The target is the prophage CP4-57 integrase from Erwiniaceae.

Target sequence: MARQTKPLNNTEVKNAKVAGRALVLYDGDALELQVTPGGSKLWRFRYYKPFTRKRAMISFGSYPSVSLSEPRQNRESARALLSKDVNPQEH

Starting minibinder sequence: MSPEEEDELFDDIHNYLFGIFVDIVNLLRRQGKISKKEKESAIKILDNLFNELEDLWDDYKEENQ

Modelled complex:
């Protein structure tokens, strides 16, 4: 049975902070909130490159300048590019 | 160390270093040393660099299975 990750809510994003090492919170569907040692909150998207299938990440900006809804839209756009075998990092 | 444990260690270190570099960029931005556009460009450079590091890690795993 696969472990399920429920989507983040705005309160969880607002209150996220480092607890030692870098903290990663998962929104589901490969969208992550990474909390840096300095306390920055970074939206990043995990994917596999077309053709080579190697894993990669791209950044969608920082919370709070970029709210939770915007990186979810960026994820949808990136997934559309991937369905066309286009690397979102190169688009 | 198991392949899973090695992969977790790589991910932990990779994420931690990426975060430190972003923190440096943010410090420069807050101090007015770089523009918003320069910060955005720096983040793209960091994404590229760290994806290249991940490529090397993936190549290592493929060669040492």
């Amino acid at each position: 049975m696969a472990r399920q990750t429920k989507p983040l809510n705005n309160t969880e994003v607002k209150n996220a902070k480092v607890a030692g090492r870098a903290l990663v919170l998962y929104d589901g569907d490969a969208l992550e909130l990474q909390v840096t040692p300095g306390g920055s909150k970074l939206w990043r998207f995990r994917y596999y490159k077309p053709f080579t299938r190697k894993r990669a990440m791209i950044s969608f900006g920082s919370y709070p300048s970029v709210s939770l809804s915007e990186p979810r839209q960026n994820r949808e756009s990136a997934r559309a590019l991937l369905s066309k075998d286009v690397n979102p990092q190169e688009h | 160390m198991s392949p899973e444990e090695e992969d977790e260690l790589f991910d932990d270190i990779h994420n931690y270093l990426f975060g430190i570099f972003v923190d440096i960029v943010n410090l420069l931005r807050r101090q007015g040393k770089i523009s918003k556009k320069e910060k955005e460009s720096a983040i793209k450079i960091l994404d590229n660099l760290f994806n290249e590091l991940e490529d090397l890690w993936d190549d290592y795993k493929e060669e040492n299975q």

All structures and binding outcomes described here are computed predictions, not measurements.

What happens when the binder changes D to E at position 11 and I to E at position 13? Predicted affinity rises sharply, and this mutant becomes the incumbent, the design to beat. The longer E11 keeps the salt bridge to target R55 and also reaches target R46. E13 takes over the bridge to target R21 from binder D12. Both acids plausibly suit these arginines, though their contributions cannot be separated.

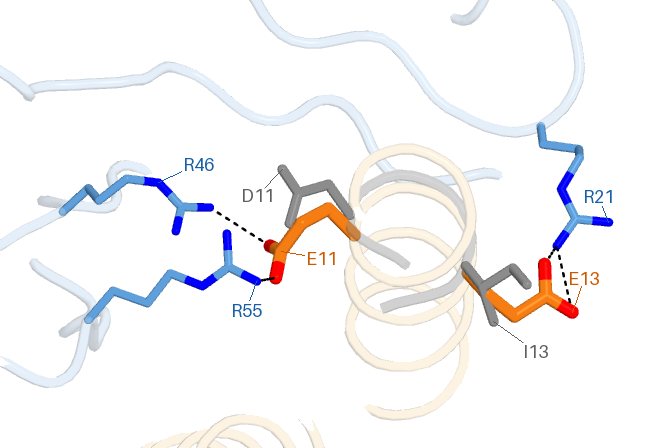
D to E at position 11 and I to E at position 13, with old side chains gray, new ones orange, and target R21, R46 and R55 blue. Here and below, any dashes link polar atoms that lie close in one sampled model; the discussion ignores those that don't recur across predictions.

What follows from I to V at position 20 and E to Y at position 54? Predicted affinity rises, and both replacements are kept. Y54 trades salt bridges to target R46 and R55 for a hydrogen bond to R46, still lying against R55, while V20 draws back from target P37. An aromatic ring may fit well here because binder E11 already pairs with both charges.

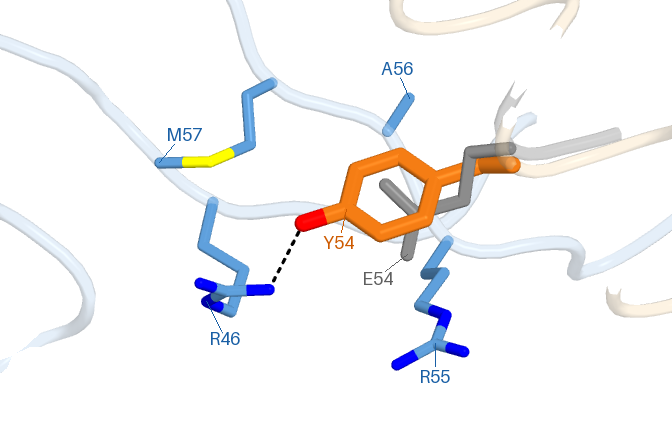
E to Y at position 54, beside target R46 and R55.

How do N to F at position 48 and D to N at position 58 fare? Predicted affinity falls steeply. F48 rests on target Q89 without the former hydrogen bond, and neutral N58 offers target R55 a hydrogen bond in place of a salt bridge. Either loss could matter.

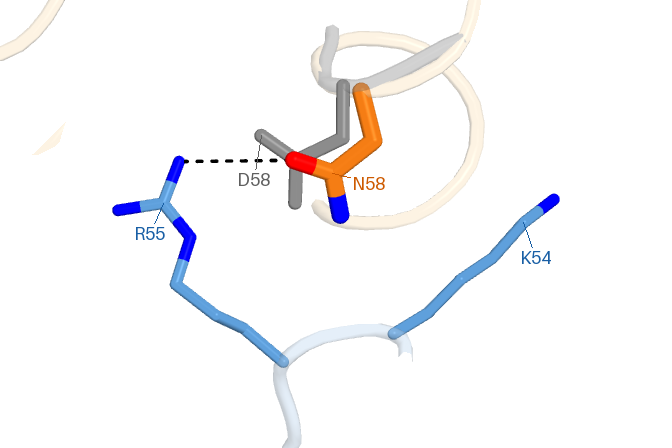
D to N at position 58, near target K54 and R55.

What about G to R at position 19 with N to S at position 26? Here predicted affinity falls. S26 preserves the hydrogen bond to target S40, and R19 reaches target A22, Q34 and T36. However, binder N15, F18 and D23 each lose a contact, suggesting that the large arginine displaces its neighbors.

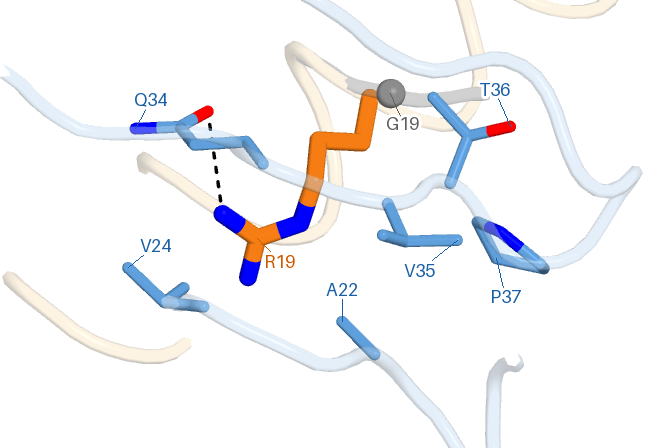
G to R at position 19, with target A22, Q34 and T36.

What comes of K to W at position 44, N to H at position 51 and Y to F at position 54? The result is a large fall in predicted affinity. W44 only grazes the target, as the lysine does, and H51 retains the hydrogen bonds to target M57 and Q89. F54 lacks the hydroxyl that bonds to target R46, a plausible cost, and binder D47 stops packing against target S59.

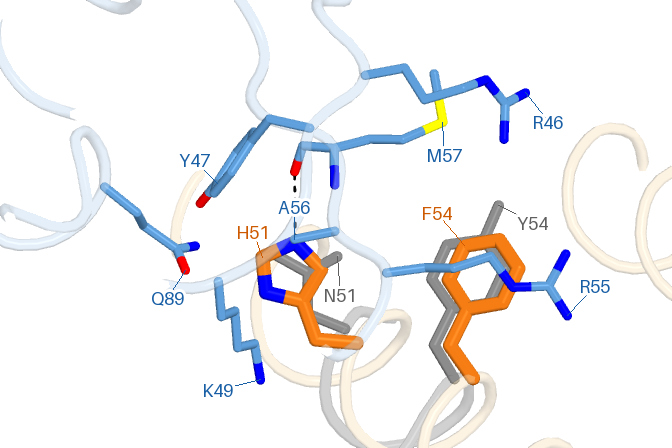
N to H at position 51 and Y to F at position 54, with target R46, R55, M57 and Q89.

How does the incumbent respond to G to Q at position 19 and K to R at position 61? Its predicted affinity falls. R61 avoids the lysine's close approach to like-charged target R55, and Q19 bonds to target Q34. Yet binder D23 again loses its bond to target S40, hinting that a side chain at 19 disturbs the helix's seating.

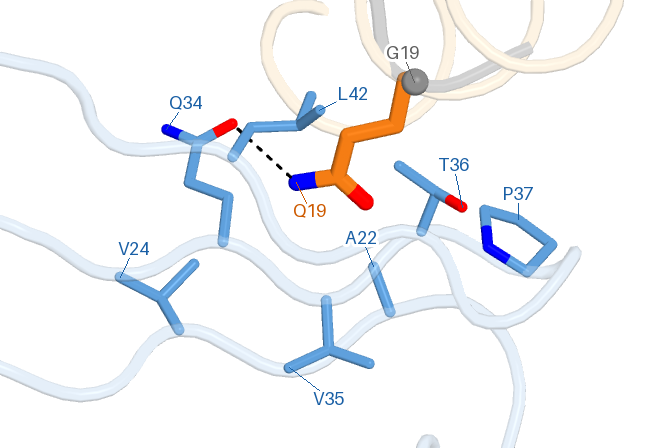
G to Q at position 19, facing target Q34 and T36.

What if the replacements are E to P at position 11, K to H at position 44 and Y to F at position 54? Predicted affinity falls a long way. P11 forfeits the bridges to target R46 and R55, F54 loses the bond to R46, and H44 stays peripheral. Binder D7 and E13 also lose salt bridges, perhaps because proline distorts the first helix.

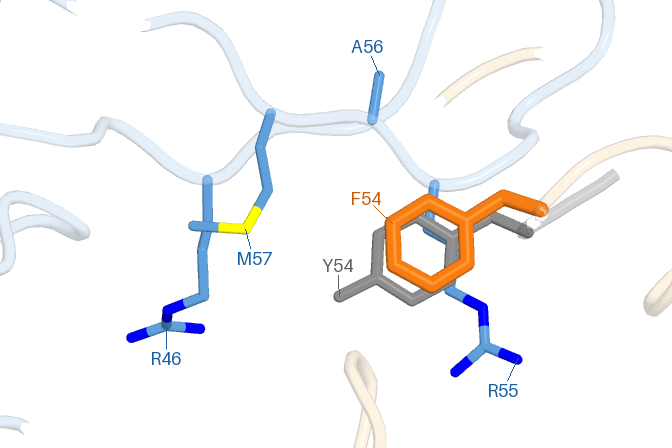
Y to F at position 54, next to target R46 and R55.

Where do D to T at position 7, E to H at position 11 and F to L at position 18 lead? They bring a steep fall in predicted affinity. Removing the two acids removes their bridges to target R55, along with the one from position 11 to target R46. The smaller L18 still meets target R44 but no longer L42, so both charge pairing and packing probably suffer.

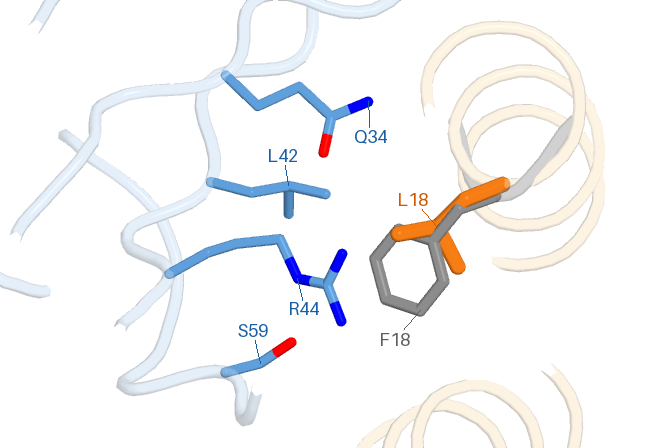
F to L at position 18, with target L42 and R44.

What is the effect of N to Q at position 48 and D to S at position 59? Predicted affinity holds about level, and the incumbent stays. Q48 touches target Q89 without the hydrogen bond, and S59 gives up the bridge to target K54. Neither interaction appears essential.

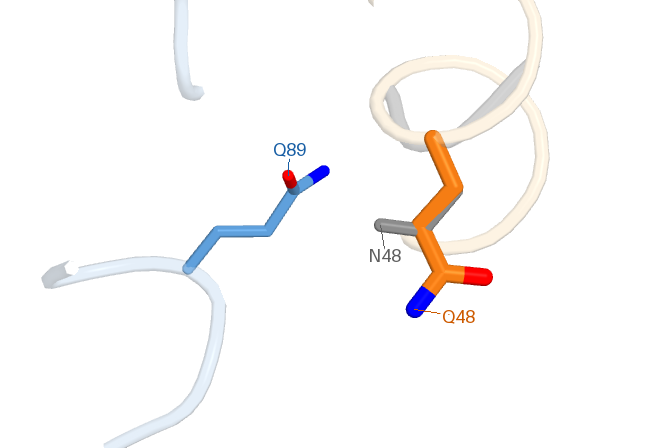
N to Q at position 48, beside target Q89.

How does a mutant with G to H at position 19, D to F at position 47 and N to H at position 48 compare? Predicted affinity falls sharply. F47 lies against the target but cannot reproduce the aspartate's salt bridge to target R44 or its hydrogen bonds to the side chain and backbone of target S59. That loss is a likely cause, though H48 also leaves target Q89 and H19 takes the bond to target Q34 from binder N15.

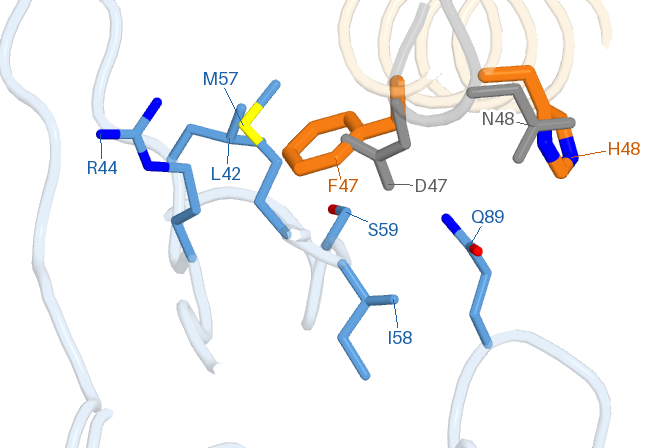
D to F at position 47 and N to H at position 48, with target R44, S59 and Q89.

What do D to L at position 7, E to S at position 11 and D to Y at position 55 produce? Predicted affinity falls heavily. L7 and S11 lose hold of the target's arginines, and binder Y54 loses its bond to target R46. Y55 leans on target K49 and K54 instead of bridging to K49, apparently too little compensation for three missing acids.

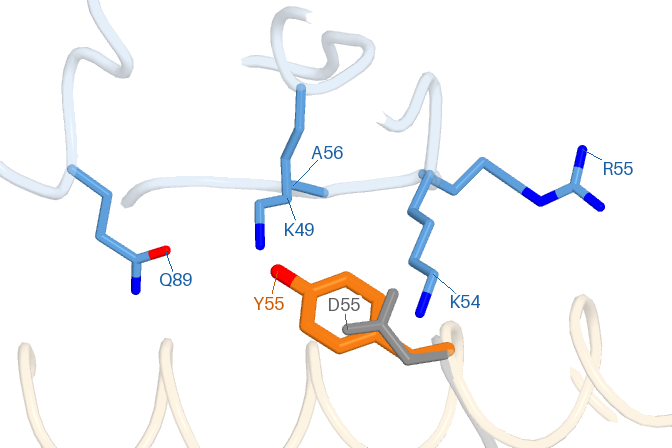
D to Y at position 55, near target K49 and K54.

What happens with E to D at position 11 and V to I at position 22? Predicted affinity falls. I22 adds contact with target T36, but the shorter D11 bridges only to target R55, and binder Y54 also lets go of target R46. Reach, as well as charge, seems to count at position 11.

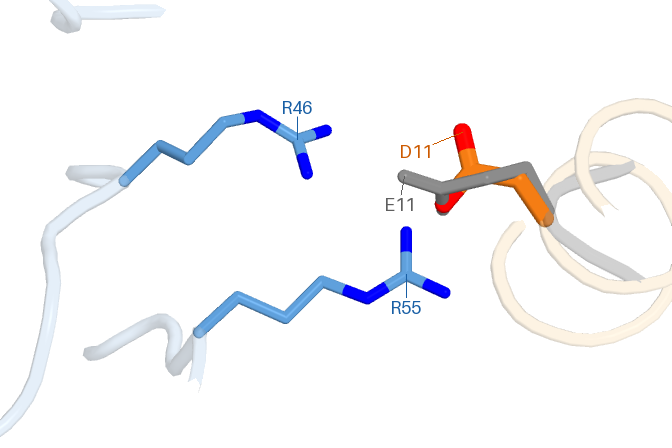
E to D at position 11, with target R46 and R55.

How about D to Y at position 47, Y to V at position 54 and E to R at position 62? This mutant shows a fall in predicted affinity. Y47 substitutes packing for the polar links to target R44 and S59, and V54 cannot bond to target R46. These losses seem likelier causes than position 62, which makes no lasting target contact in either form.

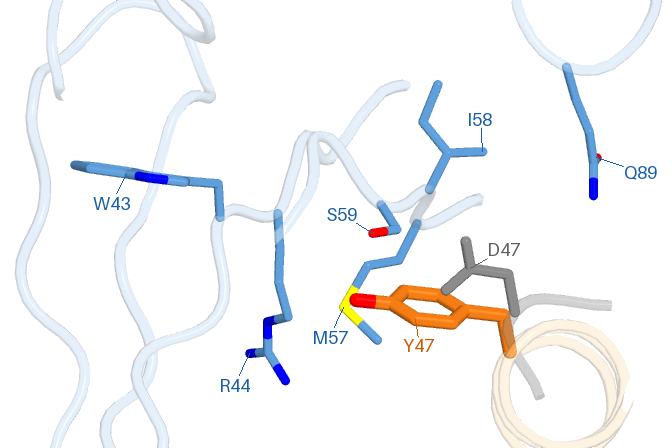
D to Y at position 47, among target R44, M57, I58 and S59.

What results from D to Q at position 55 and D to P at position 58? Predicted affinity falls with this pair. Their salt bridges to target K49 and R55 disappear, as does the one from binder D59 to target K54. Proline may also unsettle the end of the second helix.

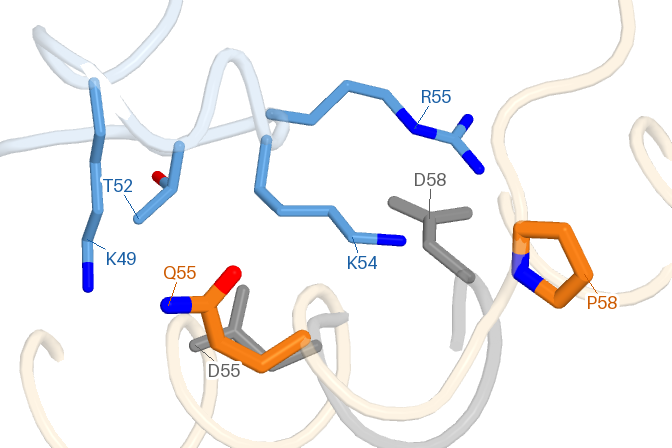
D to Q at position 55 and D to P at position 58, with target K49, K54 and R55.

How do Y to D at position 16 and D to Q at position 58 turn out? There is a large fall in predicted affinity. D16 gains a bridge to target R21, but binder E13 loses its own. Q58 reaches the backbone of target R55 without pairing with its charge, and binder D7 and E11 each drop a bridge. One new ion pair seems a poor exchange for that network.

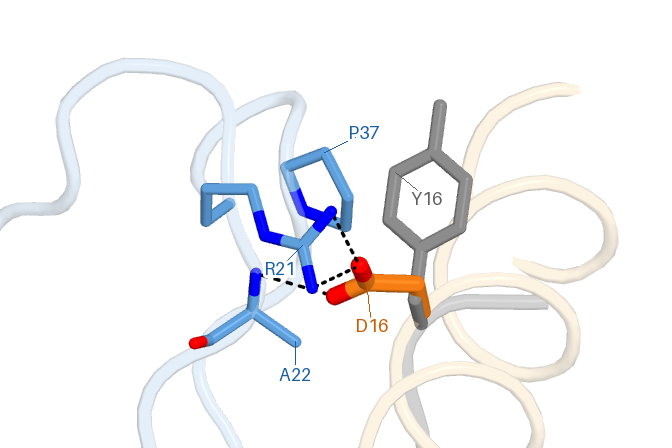
Y to D at position 16, near target R21, A22 and P37.

What follows from N to T at position 15, Y to V at position 16 and N to F at position 48? Predicted affinity rises, and all three replacements enter the incumbent. T15 loses the hydrogen bond to target Q34, V16 keeps contact with target R21 but not P37, and F48 simply rests against target Q89. These contacts do not explain the gain. Since F48 is tolerated here, its earlier setback may owe more to the accompanying N58.

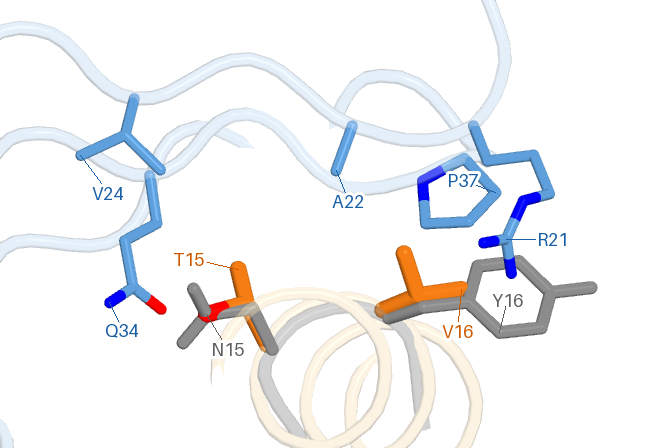
N to T at position 15 and Y to V at position 16, with target R21, Q34 and P37.

What comes of T to S at position 15, V to Y at position 16 and D to E at position 58? Predicted affinity falls. S15 bonds to target Q34, Y16 regains target P37, and E58 keeps the bridge to target R55. The contacts give no clear reason for the decline, and show that a busier interface need not be predicted to bind better.

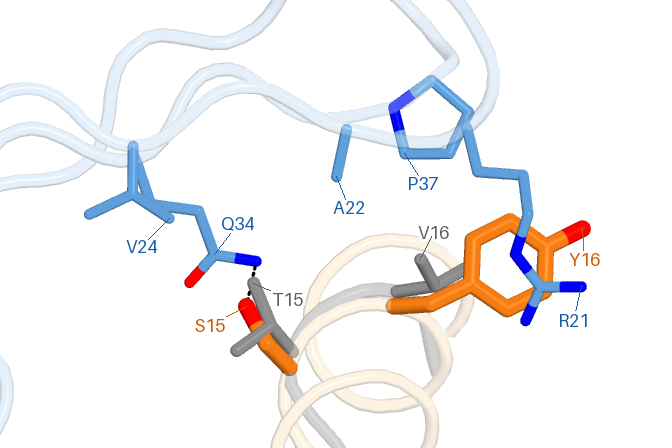
T to S at position 15 and V to Y at position 16, with target R21, Q34 and P37.

The best design overall carries E11, E13, T15, V16, V20, F48 and Y54. Its interface is confidently modelled, and its predicted affinity is far above that of the start.

Final sequence: MSPEEEDELFEDEHTVLFGVFVDIVNLLRRQGKISKKEKESAIKILDFLFNELYDLWDDYKEENQ

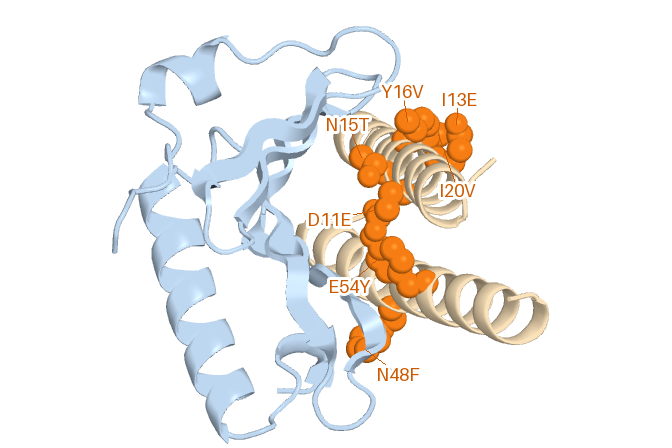
The final complex, with the target pale blue, the binder pale orange and side chains that differ from the start as orange spheres.

The predictions favor a binder that meets this target's basic surface with well-placed acids. Binder E11 spans target R46 and R55, supported by binder D7 and D58 at R55, while binder E13 and D55 pair with target R21 and K49. They also favor aspartate at 47 for target R44 and S59, and tyrosine at 54, with its ring against target R55 and its hydroxyl toward R46. Binder F18 and V22 supply hydrophobic cover for target L42, and polar D23, N26 and N51 add hydrogen bonds. Binder positions 48 and 59 look more forgiving.

Because every mutant combines replacements, the cautions are inferences. The predictions argue against shortening or neutralizing the acid at 11, stripping the other acids around target R55, removing the hydroxyl at 54, placing an aromatic ring at 47, exchanging glycine 19 for a bulky residue, and putting proline in either helix.